# Substitutions in a minibinder against a PPOX class F420-dependent oxidoreductase

The target was a PPOX class F420-dependent oxidoreductase from Solirubrobacterales.

Target sequence: MADTLDGRAREIVADKNFAHLAVPRKDGSIQSVVIWADVDDHGRVTVNSAEGRGWPANLRRAGQATISVANAENPYEFVSLVGKVVEDTHEGADDHIDALAKKYLDADSYPFRQEGEQRIKFVLAPERVALQG

Starting binder sequence: SRSERLERLIRNGDRALALMRALKRAGVSKADARVIVEEFIRENGLELALPELMHPFDDVFGDDDDDDR

Predicted structure:
Amino acid sequence: MADTLDGRAREIVADKNFAHLAVPRKDGSIQSVVIWADVDDHGRVTVNSAEGRGWPANLRRAGQATISVANAENPYEFVSLVGKVVEDTHEGADDHIDALAKKYLDADSYPFRQEGEQRIKFVLAPERVALQG
Amino acid sequence: SRSERLERLIRNGDRALALMRALKRAGVSKADARVIVEEFIRENGLELALPELMHPFDDVFGDDDDDDR
């Protein structure tokens, strides 16, 4: 099913494994960051950031990123994909980072909010999905 | 409990952020500050939060990759 994650690839991204996101900078070099990620009900990858940071600005400019997620329990098992931005919104972004905090930290809300911070939710349609291991 | 865990996460997250700012004010290099902050994170049970806490670290010490000017 194009543009959706299912099966084992979905399980690896949906579990509390760290995602590695790679995105080009303005100068063409690749920025690589480690982030939290999840999968929505439609099998799309969701990630969160805050305004003023580099990687969301680069993601907006490129319209896509490469994402890799290794199974923390077996790092020879990993997913690689291209994520195309299909949503870029502040709407629901606070709830989304709270949900990520629940997934990764078992916390009822995101505990690291900063004064004046504005969260951003990205939804990425997966392409070129490869599962190894 | 969950409530106690959230309070500890908030408290230790605030302490990590305060540490970052104090190291910056003291003129500690970004490389040395990173080691100190990451050790604090590991010592205080924040390992799964490491990705989220290191974004504020870059806010304080400057993101080498910030090119959205």

All structures and binding outcomes here were computational predictions, and none was measured.

## L46G and D65E

Predicted affinity after L46G and D65E together was greatly reduced. The binder's Leu46, in helix 3, had grazed target Phe112, while its loop residue Asp65 formed a salt bridge with target Arg25. The candidate could not be placed reliably. Glycine may have loosened the helix, but neither substitution was tested alone. The starting design remained the baseline.

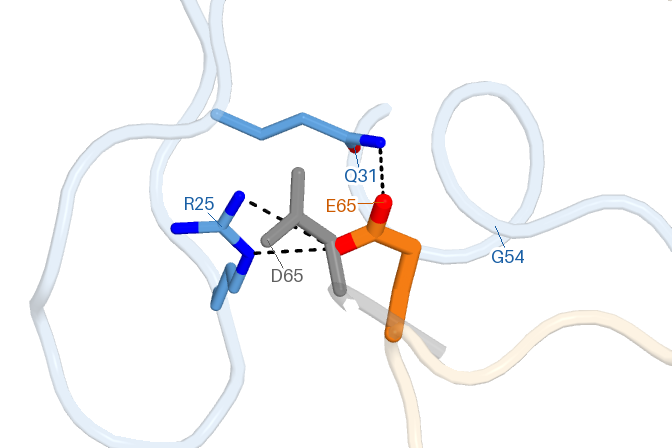
D65E, with the old side chain gray, the new one orange, and target Arg25, Gln31 and Gly54 blue. Dashes in these pictures mark polar contacts in a single prediction; the description keeps to bonds found in a majority of the models.

## L53I

The L53I mutant looked like a step backward in predicted binding. Leu53, in binder helix 3, had rested against target Phe112, and no dependable pose emerged with isoleucine. Branching nearer the backbone may have suited the helix or that ring less well.

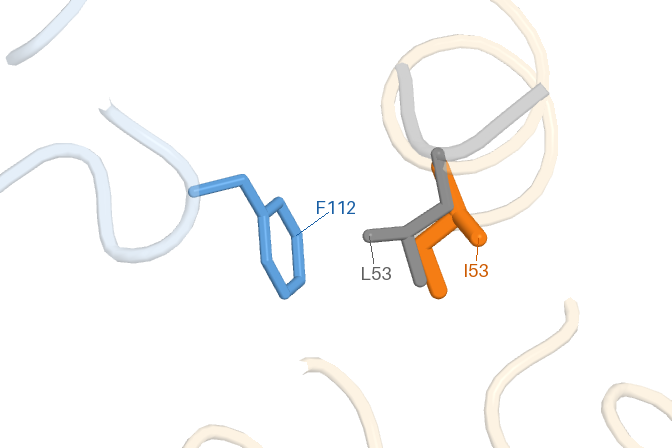
L53I beside target Phe112.

## D68N

Consider D68N, which left predicted binding about the same. Asp68, in the binder's tail, had no consistent partner, and asparagine only brushed target Arg25. Binder Leu9 also lost contact with target Leu105. The baseline stood.

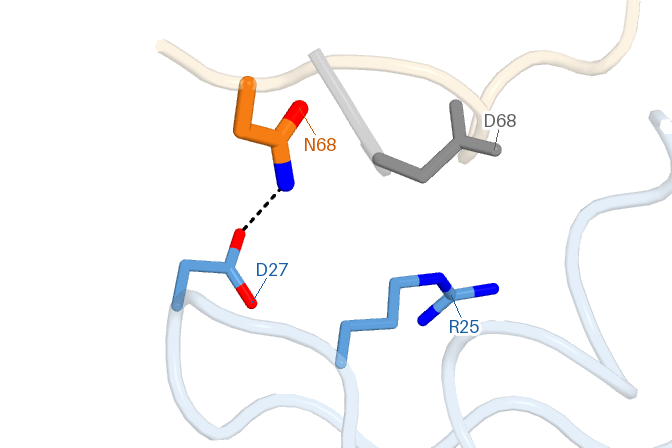
D68N near target Arg25 and Asp27, with the old binder overlaid on the new pose.

## H55F

The H55F change helped predicted binding. In binder helix 3, histidine had leaned on target Arg53 alone, whereas phenylalanine also reached Val33, Ile35 and Trp55. The larger, nonpolar ring probably covered this hydrophobic patch better. Binder Arg2 also gained a hydrogen bond to the backbone of target Asp106. This candidate became the baseline.

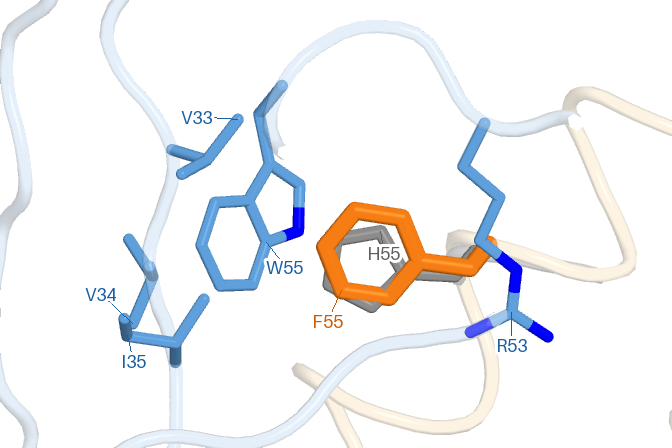
H55F among target Val33, Ile35, Arg53 and Trp55.

## L17F

Predicted affinity after L17F was essentially unchanged. Leu17, in binder helix 1, had skimmed target Gln114, while phenylalanine met the target's Leu105, Pro111 and Phe112. The pose also shifted, so these contacts were not simply additions to the old interface. The substitution was not kept.

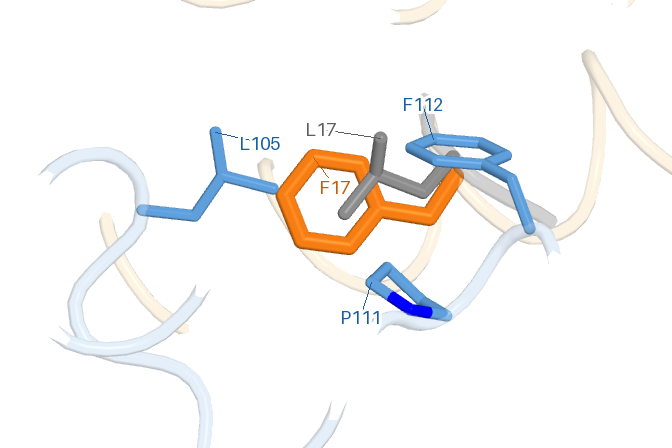
L17F near target Leu105, Pro111 and Phe112, with the old binder overlaid on the new pose.

## L48W

Honestly, the L48W mutant looked like a setback for modelled binding. Leu48, in binder helix 3, had nestled against the target's Lys16 and Phe18 and made a backbone hydrogen bond to its Trp36. Tryptophan may have been too bulky, though its pose was too uncertain to tell.

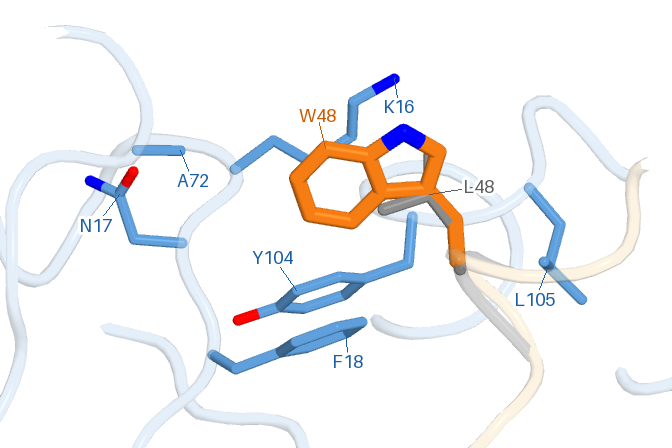
L48W near target Lys16, Phe18, Tyr104 and Leu105.

## E47A and D66H

Consider E47A with D66H, which together improved predicted binding. Position 47, in binder helix 3, only grazed target Phe18 before and after. In the binder's tail, Asp66 had lacked a stable partner, but histidine lay against target Gly52 and Gly54 and hydrogen-bonded to their backbones, which glycine leaves accessible. That may have anchored the tail, although neither substitution's effect was isolated. Both entered the baseline.

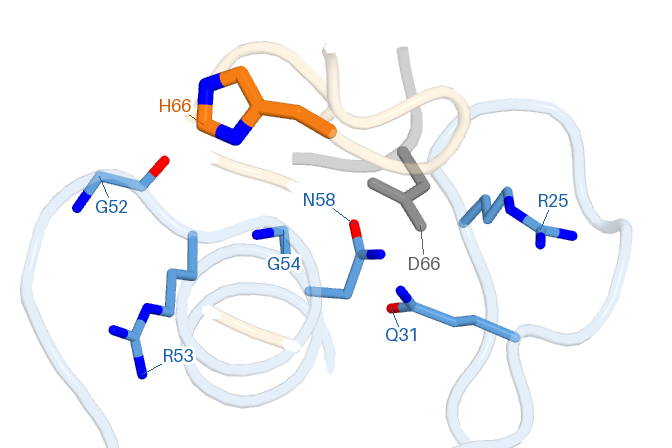
D66H near target Gly52, Arg53, Gly54 and Asn58.

## D68E

The D68E change was roughly neutral for predicted binding. The binder's Asp68 had lightly touched target Lys26, and the longer glutamate found no lasting contact, suggesting that this tail position contributed little. Aspartate stayed.

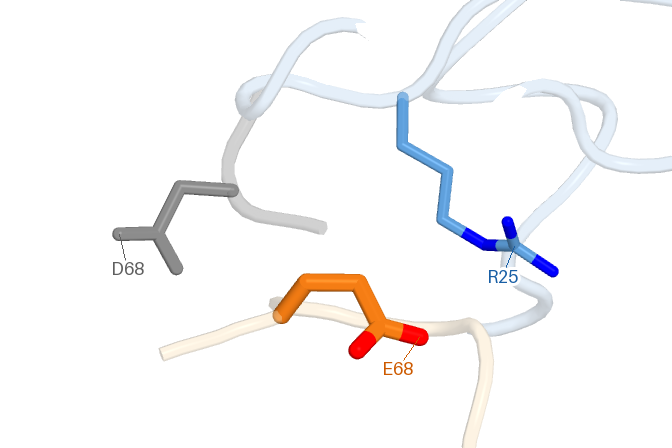
D68E near target Arg25, with the old binder overlaid on the new pose.

## D65N

Computed affinity after D65N was about the same. The binder's Asp65 had formed a salt bridge with target Arg25 and touched target Gln31. Asparagine lay against that arginine and hydrogen-bonded to it, perhaps compensating for the lost charge pair. The baseline was retained.

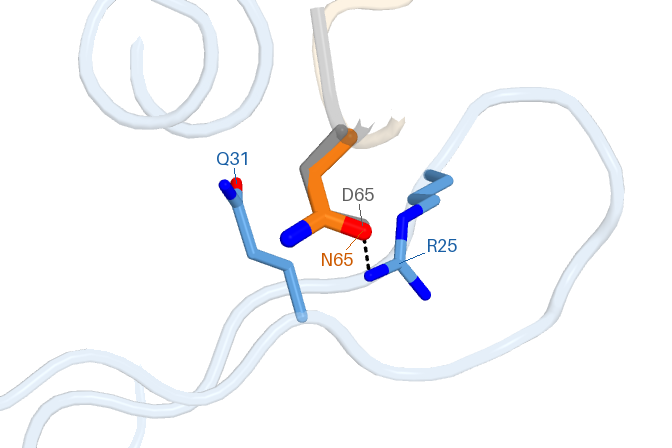
D65N beside target Arg25 and Gln31.

## R5D

The R5D mutant looked like a wash in the predictions. Arg5, in binder helix 1, had made a salt bridge with target Asp106 and hydrogen bonds to the target backbone at Leu105 and Asp106. Aspartate held no regular contact, and nearby contacts were lost too. New packing of binder Leu9 and Ile10 on target Pro111, and binder Leu46 on target Phe112, may have offset this. Arginine stayed.

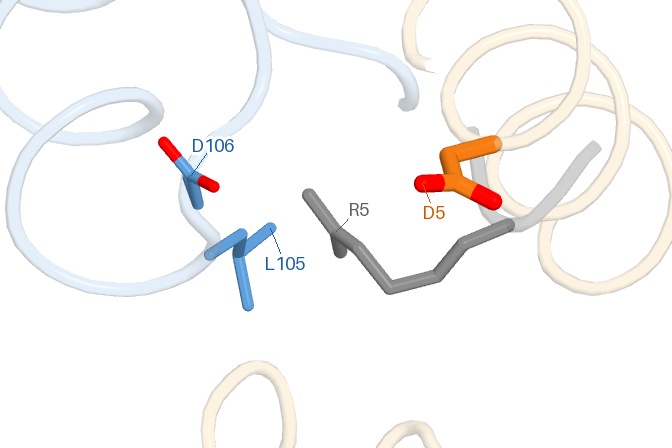
R5D beside target Leu105 and Asp106.

## F55K

Consider F55K, which greatly worsened predicted binding. The binder's Phe55 had covered the target's Val33, Ile35, Arg53 and Trp55. Lysine kept only the Arg53 packing and put positive charge near both that arginine and target Arg119. Binder Asp59 also lost its salt bridge to target Arg53. Repulsion probably compounded the loss of hydrophobic contact.

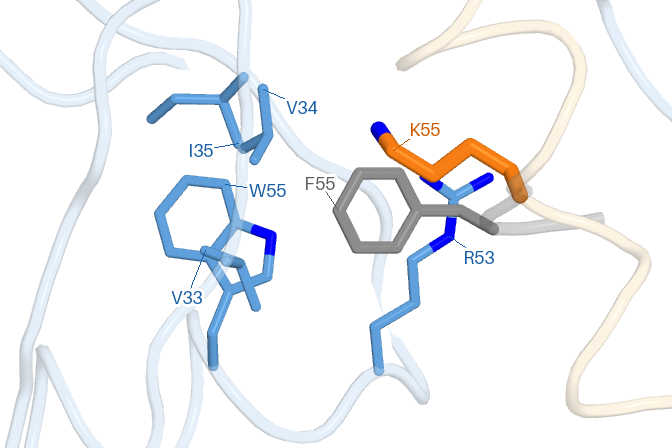
F55K among target Val33, Ile35, Arg53 and Trp55.

## R2D and P51D

The combined R2D and P51D changes badly hurt predicted binding. Arg2, in binder helix 1, had formed salt bridges with target Asp106 and Asp108, while Pro51, in binder helix 3, sat against target Phe18 and Val34. No trustworthy pose resulted. Placing an acid beside acids, or another against nonpolar surface, could each explain the loss.

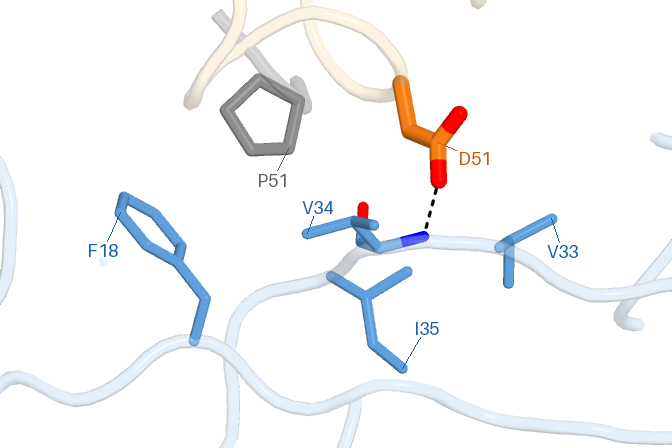
P51D near target Phe18, Val33, Val34 and Ile35.

## F55E and H66D

Predicted affinity after F55E and H66D was reduced. Binder Glu55 gained salt bridges with target Arg53 and Arg119 but gave up the hydrophobic patch. Binder Asp66 hydrogen-bonded to target Asn58 in place of histidine's glycine contacts. The new polar interactions apparently did not repay the losses, though the blame could not be divided. Neither substitution was kept.

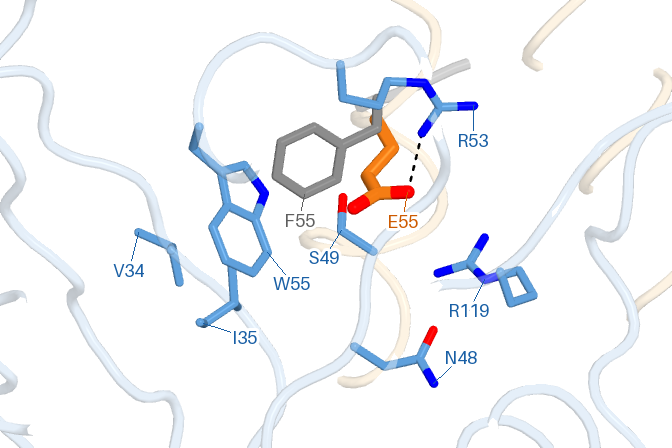
F55E near target Ile35, Arg53, Trp55 and Arg119.

## P56H

The P56H change helped predicted binding greatly. Pro56, in binder helix 3, had scarcely reached target Arg53. Histidine hydrogen-bonded to target Tyr110 and to the backbone of target Phe112, and also packed against that phenylalanine. Binder Asp65 gained a hydrogen bond to target Gln31. Both the new contacts and the removal of a helix-straining proline may have mattered. This candidate became the baseline.

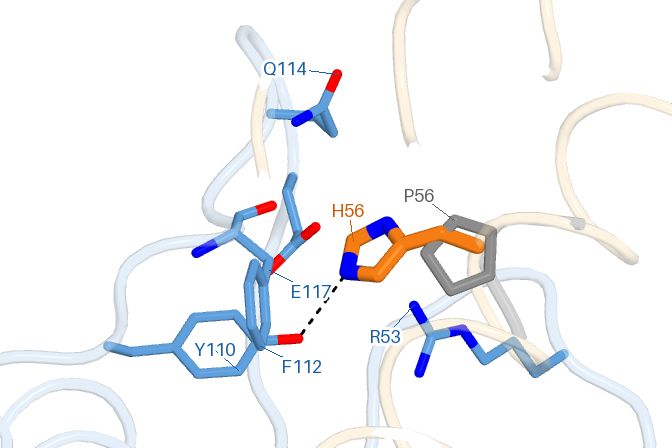
P56H near target Arg53, Tyr110 and Phe112.

## R5Y and L6A

The R5Y and L6A double mutant looked like a step down in predicted binding. In binder helix 1, Tyr5 packed on target Leu105 and kept a hydrogen bond to its backbone, but lost arginine's interactions with target Asp106. Binder Ala6 lost leucine's contact with target Ala107, and binder Arg2 lost its salt bridge to target Asp108. The accumulated losses may explain the outcome, and the baseline stood.

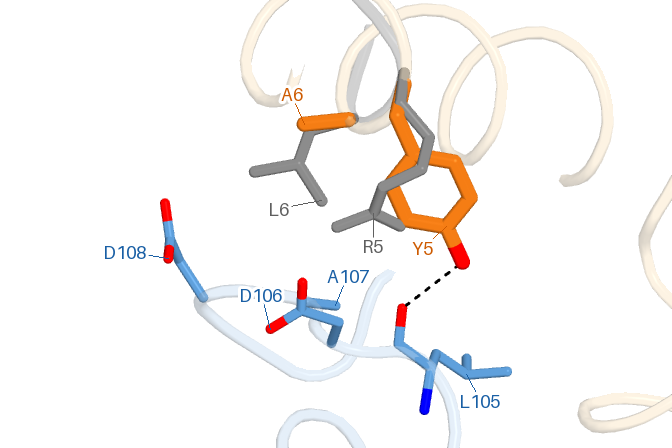
R5Y and L6A beside target Leu105, Asp106, Ala107 and Asp108.

## H56L

Consider H56L, which left predicted binding about where it was. Binder Leu56 lacked histidine's hydrogen bonds but packed against target Phe112 and Gln114. This suggested that the earlier gain owed more to packing, or to removing proline, than to those bonds. Histidine stayed.

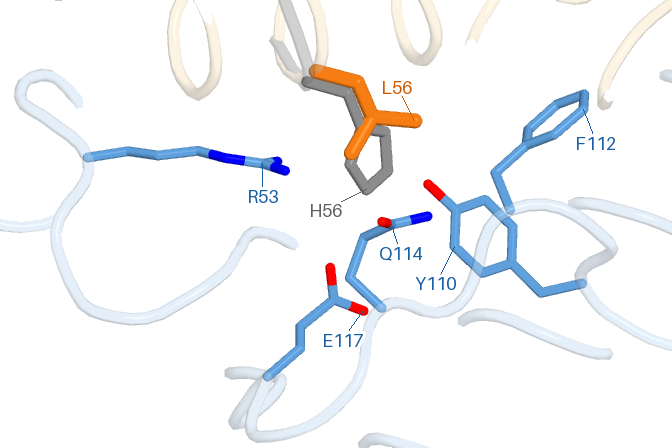
H56L near target Tyr110, Phe112 and Gln114.

## E47A, H55F, P56H and D66H together

The best design carried these four substitutions, with a confidently modelled interface and far better predicted binding than the start.

Final binder sequence: SRSERLERLIRNGDRALALMRALKRAGVSKADARVIVEEFIRENGLALALPELMFHFDDVFGDDDHDDR

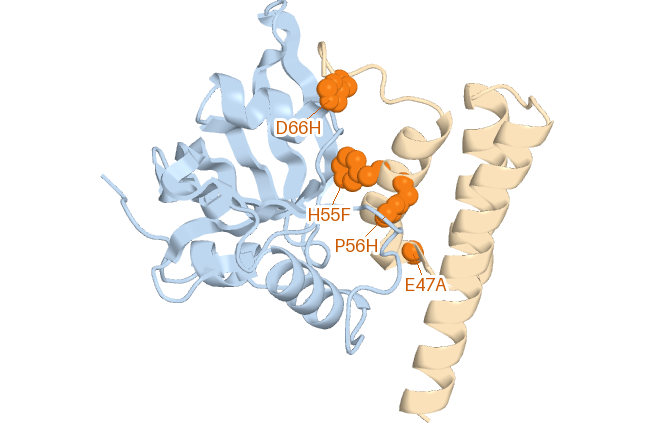
The final complex, with the target pale blue, the binder pale orange, and side chains that differ from the start as orange spheres.

## What this target wants from a binder

The predictions favored an interface carried by binder helix 3: phenylalanine at 55 for the target's Val33, Ile35 and Trp55, and histidine or leucine rather than proline at 56 for target Phe112. They preferred leucine over tryptophan at binder position 48, and over isoleucine at 53. Binder Glu52 and Asp59 paired with target Arg119 and Arg53, respectively, but were never varied.

In the binder's tail, histidine at 66 was favored together with Ala47, while positions 65 and 68 tolerated conservative substitutions. Binder helix 1 tolerated R5D and L17F individually, but not R5Y with L6A.

The predictions argued against charge at binder position 55, especially lysine, and against the pairs L46G with D65E and R2D with P51D. Overall, they appeared to favor well-fitted packing more reliably than added salt bridges.